A phenylalanine on a loop of the MmcQ-like protein from Alteromonadales offered its ring to the first two helices of a 66-residue minibinder. The rest of the site included a lysine-rich stretch and a loop bearing tyrosine, histidine and methionine.

Target sequence: MMEFENLKKYILSKPESTLEFPFGEDTSVFKVKNKMFALVGERNNLMMMNLKCDPDEGAALRDIYPAITEGYHMDKKHWISIYFDSSVPENEVLRLIDNSYMLVVSKMTKKDQESILIKI

Starting binder: MNKELIELLSRIFEAMAKIDDEDIKDLAQFAKGFLKEKFKGIVSPEEVDELIDELVKEVNEYKKSQ

The predicted pose of the binder on its target:
């Protein structure tokens, strides 16, 4: 079972990722070069995470996993929410974090992308 | 205005001022949902929408002056 401290550690292991609390300490907002890619909080006594996701992949994931929904308080087309009820395999969660991070990085300038990719 | 709300609006402004302009929309959408739930029965959903819309306007003006 994935705990918040292990999740936070994994997300922060991404090059140039940072953590902020614009909504108070109960909501963690993760950015890379000032672009959001992950948000971790709690809903209905479950840890939940919002991630950027390709719209077609997001639709497929929601068909496969009941614990994956449209983005909670986010644009429903480009964000998903993952609820940590143990039904989504840990390796899927990590892959989806990586995908969100890379979606954000892919929209950056070539200079910024090269800076980040050298560190990967 | 509620003191905790004022403090949160200040934090949200600072976060918006630091992020790329394209991402302000996403942060604003989340802020609206978050504040509507947190201040349910204290501040109307319409007032929350207005507060965040004005905050975005202020952030955009601040960024233009930089």

Every structure and every effect on binding described here was computed, not measured.

## Candidate 1: Asp20Pro and Glu37His

Carrying Asp20Pro in the loop after helix 1 and Glu37His in helix 2, the binder was predicted to attach less firmly than the starting design, which remained the running best. Proline, having neither an amide hydrogen nor a charge, lost the backbone hydrogen bond to target Asn34 and the salt bridge to target Lys35. Histidine lost the glutamate's hydrogen bond to target Tyr72. Either replacement could have been responsible.

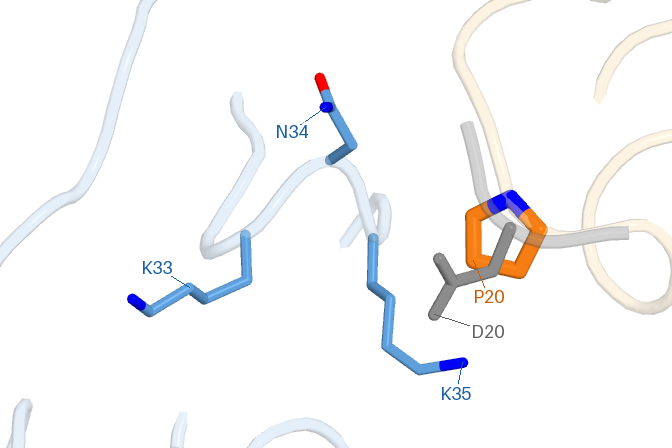
Asp20Pro, with the old side chain in gray, the new one in orange and target Lys33, Asn34 and Lys35 in blue. Dashes in these pictures mark polar contacts in a single prediction; a bond that most other predictions lack is treated as absent in the text.

## Candidate 2: Lys18Glu and Gly33Ser

Lys18Glu in helix 1 and Gly33Ser in helix 2 left predicted binding about the same and were not kept. The charge reversal traded a salt bridge with target Glu20 for one with target Lys31, while bringing like charges together at Glu20. Serine hydrogen-bonded to target His73, as the glycine backbone had, and also rested against it. Gains and losses may have cancelled.

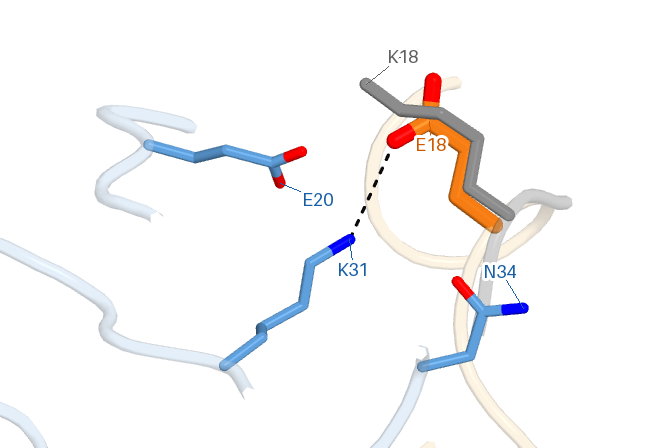
Lys18Glu beside target Glu20, Lys31 and Asn34.

## Candidate 3: Lys18Gly and Gln29Met

With Lys18Gly and Gln29Met in place, the modelled binder outbound the running best by a wide margin and succeeded it. Glycine gave up the lysine's links to target Glu20 and Asn34 for a backbone hydrogen bond to target Lys31. In helix 2, methionine lost the glutamine's hydrogen bond to the target Met74 backbone but lay across target His73, Met74 and now Asp75. A flexible nonpolar chain may suit that surface, although neither replacement could be credited alone.

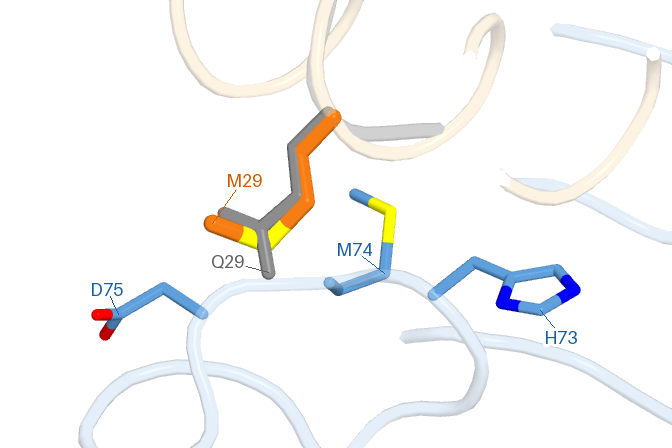
Gln29Met with target His73, Met74 and Asp75.

## Candidate 4: Phe34Leu

When the binder carried Phe34Leu in helix 2, its predicted affinity fell, so phenylalanine stayed. Both side chains touched target Phe23. The broad aromatic ring probably met that partner better than the smaller, branched leucine did.

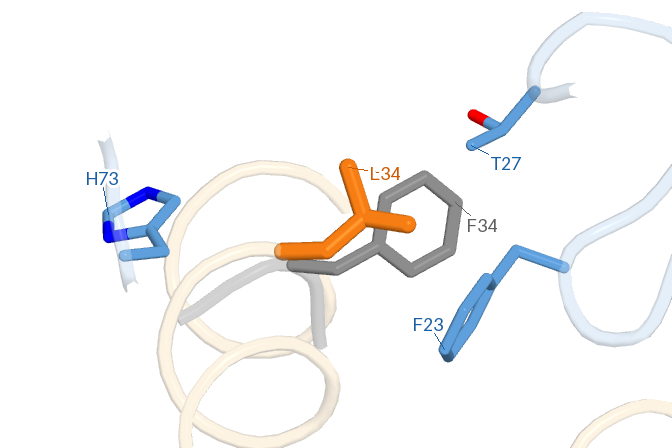
Phe34Leu near target Phe23, Thr27 and His73.

## Candidate 5: Ile19Leu

With Ile19Leu included, the binder was expected to outbind the running best, and the replacement was carried forward. In the binder's loop, isoleucine had touched target Lys31 and Asn34, whereas leucine reached Lys31, Lys35 and Met36. Moving the branch one carbon outward plausibly improved the fit against the methionine and the nonpolar stems of the lysines.

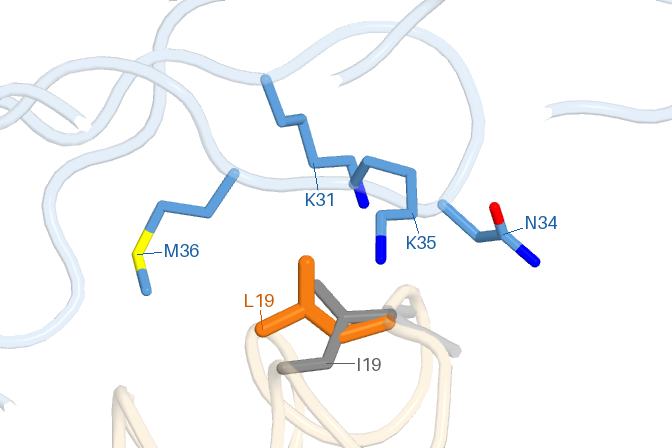
Ile19Leu among target Lys31, Asn34, Lys35 and Met36.

## Candidate 6: Ala15Val

Carrying Ala15Val in helix 1, the binder was computed to attach about as firmly as before, and alanine was retained. Valine kept the contact with target Pro22 and added target Glu20, while binder Glu22 and Asp23 lost their salt bridges to target Lys35. The extra bulk brought no evident net benefit.

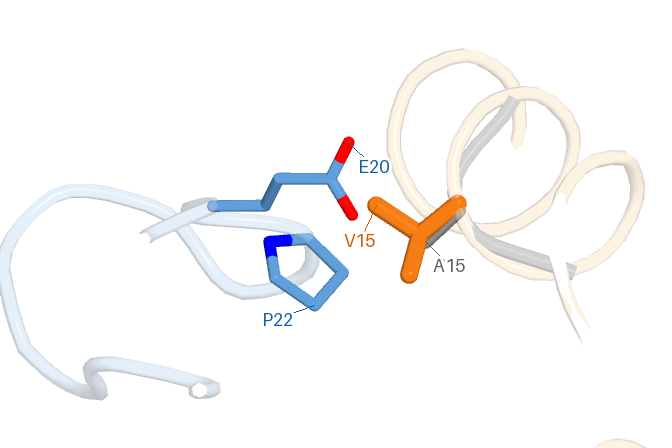
Ala15Val beside target Glu20 and Pro22.

## Candidate 7: Asp26Asn

On this prediction, Asp26Asn in helix 2 made little difference to binding, and it was set aside. Aspartate had leaned on target Trp79 and hydrogen-bonded to it, while the neutral amide touched target Met74 instead. The bond to tryptophan thus seemed dispensable.

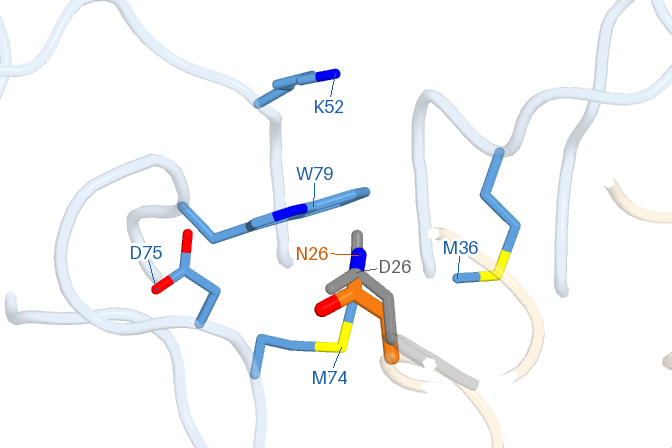
Asp26Asn with target Met36, Lys52, Met74, Asp75 and Trp79.

## Candidate 8: Arg11Asn

With Arg11Asn in helix 1, the binder roughly matched the running best in the model and did not displace it. The shorter asparagine still touched target Pro22 but lacked arginine's hydrogen bond to the target Phe21 backbone, suggesting that this bond contributed little.

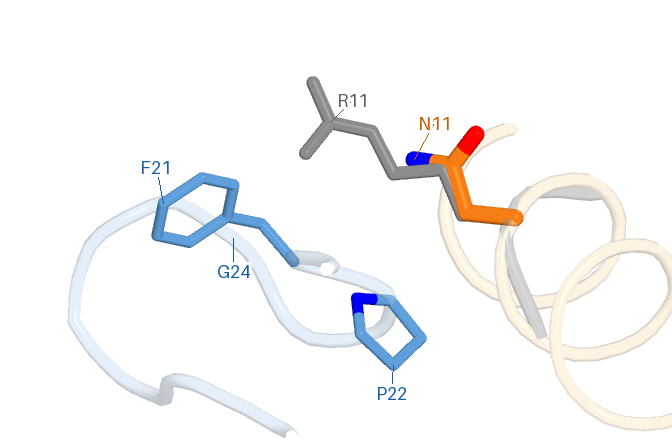
Arg11Asn near target Phe21, Pro22 and Gly24.

## Candidate 9: Glu54Gln

When the binder carried Glu54Gln, its computed affinity held steady, and the running best stood. Neither residue at this helix 3 position had a lasting contact with the target. Elsewhere, binder Glu22 gained a salt bridge to target Lys107, and binder Asp23 lost one to target Lys35.

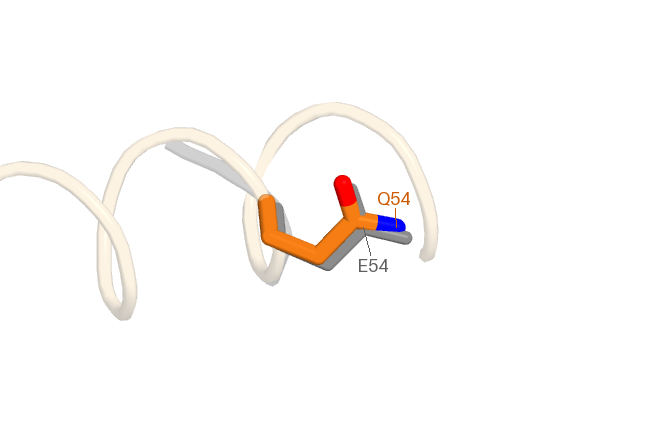
Glu54Gln, with no target residue near enough to be drawn.

## Candidate 10: Asp26Met and Phe30Ile

With Asp26Met and Phe30Ile included in helix 2, the binder was predicted to fall far short of the running best, and both were dropped. Methionine touched target Met36, Met74 and Trp79 but lost the hydrogen bond to Trp79. Phenylalanine had spanned target Phe23, Thr27, Leu39, His73 and Met74, whereas isoleucine lost Thr27 and the backbone hydrogen bond with His73. A short, branched chain may have filled the ring's space poorly, but its effect was not separated from the methionine's.

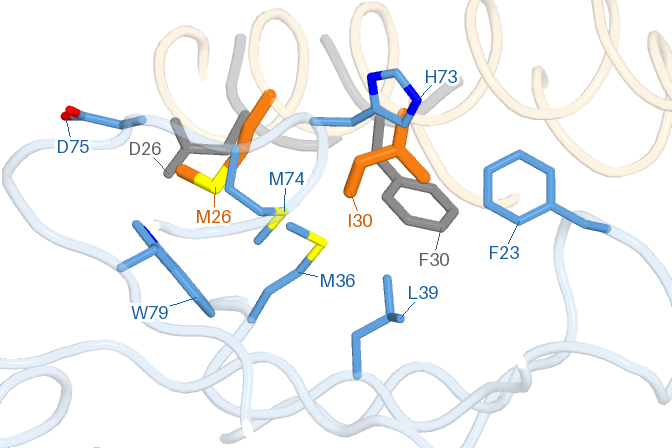
Phe30Ile and Asp26Met among target Phe23, Met36, Leu39, His73, Met74, Asp75 and Trp79.

## Candidate 11: Arg11Leu and Asp23Gln

Carrying Arg11Leu and Asp23Gln, the binder was modelled as attaching far less firmly, and neither was kept. Leucine lost the hydrogen bond to target Phe21, as asparagine had without harm. Early in helix 2, glutamine kept the hydrogen bond to the target Met36 backbone but lost the salt bridges to target Lys35 and Lys52. Backbone bonds from binder Gly18 and Asp20 to the target also disappeared. The longer glutamine may have disturbed the binder's loop, though leucine could have contributed.

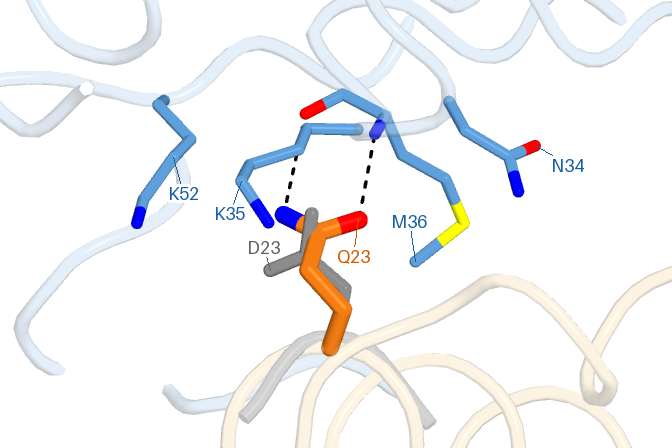
Asp23Gln beside target Asn34, Lys35, Met36 and Lys52.

## Candidate 12: Asp23Ser

Asp23Ser made predicted binding stronger and entered the running best. Serine, like glutamine, kept the bond to the target Met36 backbone and gave up the salt bridges, so lost charge alone was unlikely to explain the previous result. Binder Glu22 now paired with target Lys52, binder Leu27 reached target Val29, and binder Asp20 settled against target Asn34. A small polar residue here may have let its neighbours seat more closely.

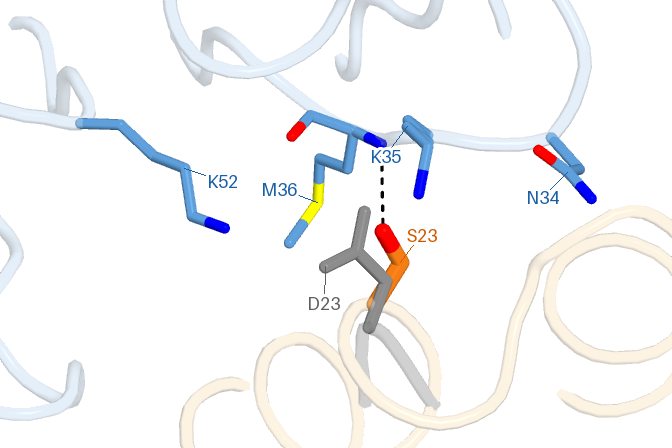
Asp23Ser beside target Asn34, Lys35, Met36 and Lys52.

## Candidate 13: Gly18Lys

With Gly18Lys restoring the original residue, the binder was predicted to match the running best, and glycine stayed. Lysine regained its salt bridge to target Glu20 and lay against target Lys31, in place of glycine's backbone hydrogen bond. The two arrangements seemed interchangeable in this setting.

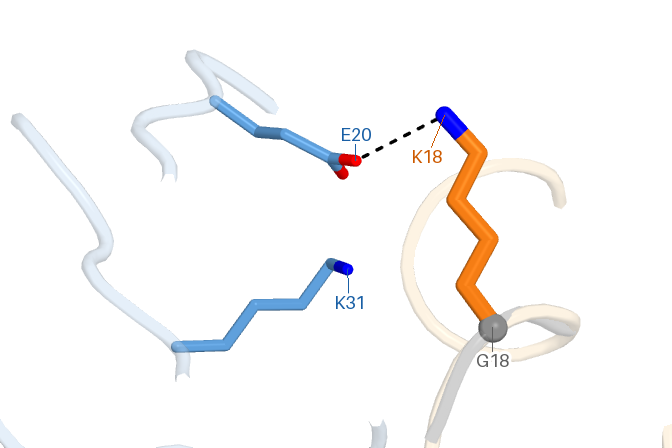
Gly18Lys with target Glu20 and Lys31.

## Candidate 14: Ala31Tyr

When the binder carried Ala31Tyr in helix 2, its predicted affinity fell sharply, and alanine was retained. Alanine had sat directly against target Phe23, while tyrosine only grazed target Thr27. Binder Leu27 and Phe30 lost their hold on Phe23 as well. There was apparently room for a methyl group here, and a ring disrupted the surrounding packing.

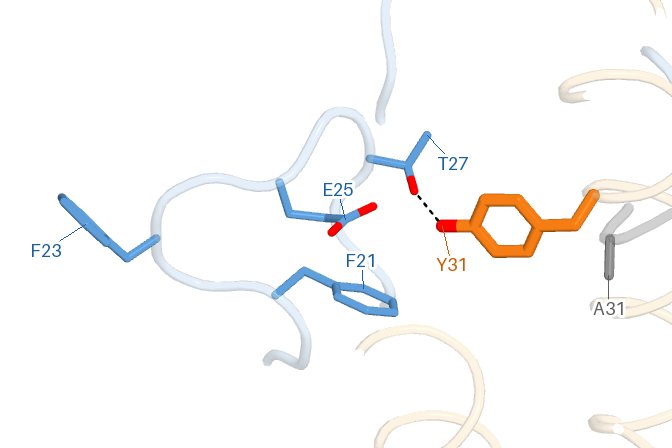
Ala31Tyr near target Phe21, Phe23, Glu25 and Thr27.

## Candidate 15: Gly18Lys and Met29Gln

With Gly18Lys and Met29Gln included, the modelled binder tracked the running best closely without replacing it. Lysine again paired with target Glu20, and glutamine exchanged contact with target Asp75 for its former bond to the target Met74 backbone. This undid all of candidate 3 without a matching loss. The contacts did not explain why, though binder Leu19 and Ser23 may have made the earlier pair redundant.

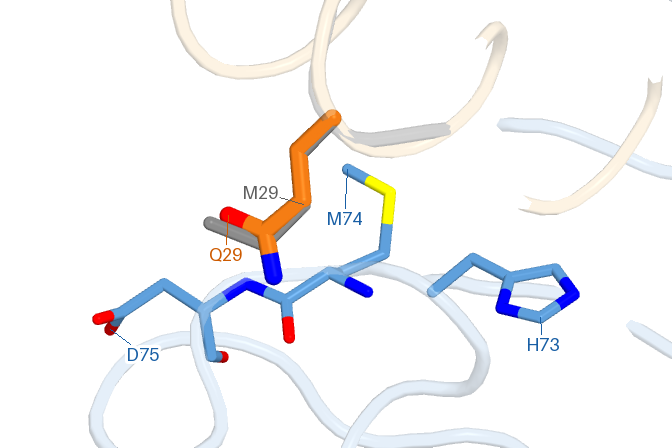
Met29Gln with target His73, Met74 and Asp75.

## Candidate 16: Asp20Gln and Leu27Phe

Carrying Asp20Gln in the loop and Leu27Phe in helix 2, the binder was expected to attach less firmly, and both were discarded. Glutamine preserved the backbone bond to target Asn34 but reduced the salt bridge with target Lys35 to a hydrogen bond. Phenylalanine kept leucine's target partners, Phe23, Val29 and Met36, and added Pro22, which binder Ile12 ceased to touch. Lost charge, crowding or both could have been the cause.

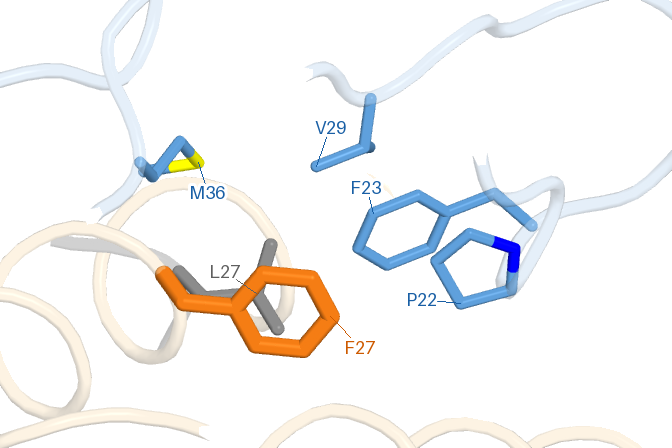
Leu27Phe among target Pro22, Phe23, Val29 and Met36.

## Candidate 17: Lys64Ala

On this prediction, Lys64Ala left binding essentially unchanged, and it was not adopted. Neither lysine nor alanine engaged the target persistently from this position in helix 3.

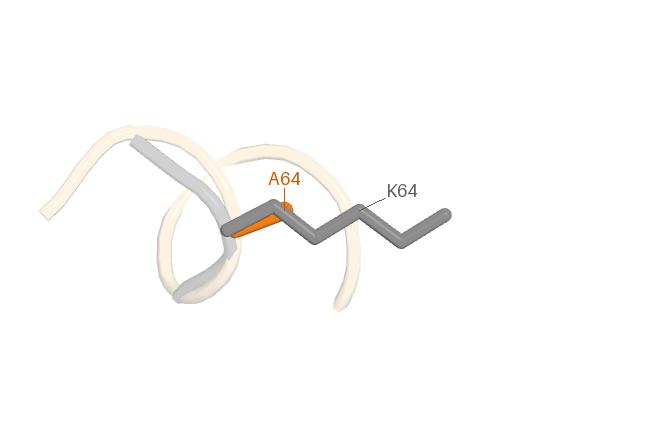
Lys64Ala, with no target residue close enough to show.

## Candidate 18: Met29Gln and Asn60His

With Met29Gln and Asn60His in place, the binder was computed to be about level with the running best, which was kept. Glutamine once more bonded to the target Met74 backbone and let go of target Asp75. Position 60, in helix 3, had no lasting target partner before or after.

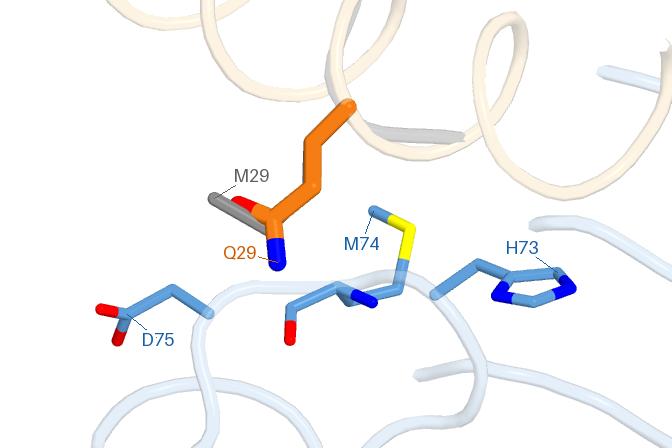
Met29Gln beside target His73, Met74 and Asp75.

## The resulting design

The best design overall was candidate 12, which carried Lys18Gly, Ile19Leu, Asp23Ser and Gln29Met. It was predicted to bind far better than the starting design, with a confidently modelled interface.

Final binder: MNKELIELLSRIFEAMAGLDDESIKDLAMFAKGFLKEKFKGIVSPEEVDELIDELVKEVNEYKKSQ

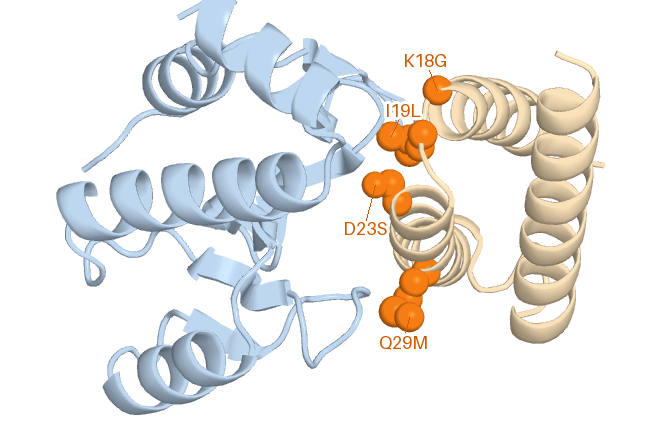
The final complex, with the target in pale blue, the binder in pale orange and the side chains that differ from the start as orange spheres.

## What the predictions favored

The predictions favored a close nonpolar fit around target Pro22 and Phe23, supplied by binder Leu8, Ile12, Ala15, Leu27, Phe30, Ala31 and Phe34. Single replacements supported an aromatic ring at position 34 and a small side chain at 31. The case for phenylalanine at 30 and leucine at 27 rested on paired replacements, and positions 8 and 12 were never varied.

Along the target stretch from Lys31 to Met36, they favored leucine over isoleucine at binder position 19 and serine at 23, a small residue able to hydrogen-bond to the target backbone. Aspartate at 20, with its backbone bond and salt bridge, also seemed worth keeping, though it was never changed alone. There was latitude for Asn11, Val15 or Asn26 in the binder and for the replacements tried in helix 3. Once Leu19 and Ser23 were present, glycine or lysine served at 18, and methionine or glutamine at 29.

The predictions argued most strongly against a bulky ring at 31 and against the pairs Asp26Met with Phe30Ile and Arg11Leu with Asp23Gln. They also disfavored leucine at 34 and both pairs that removed binder Asp20.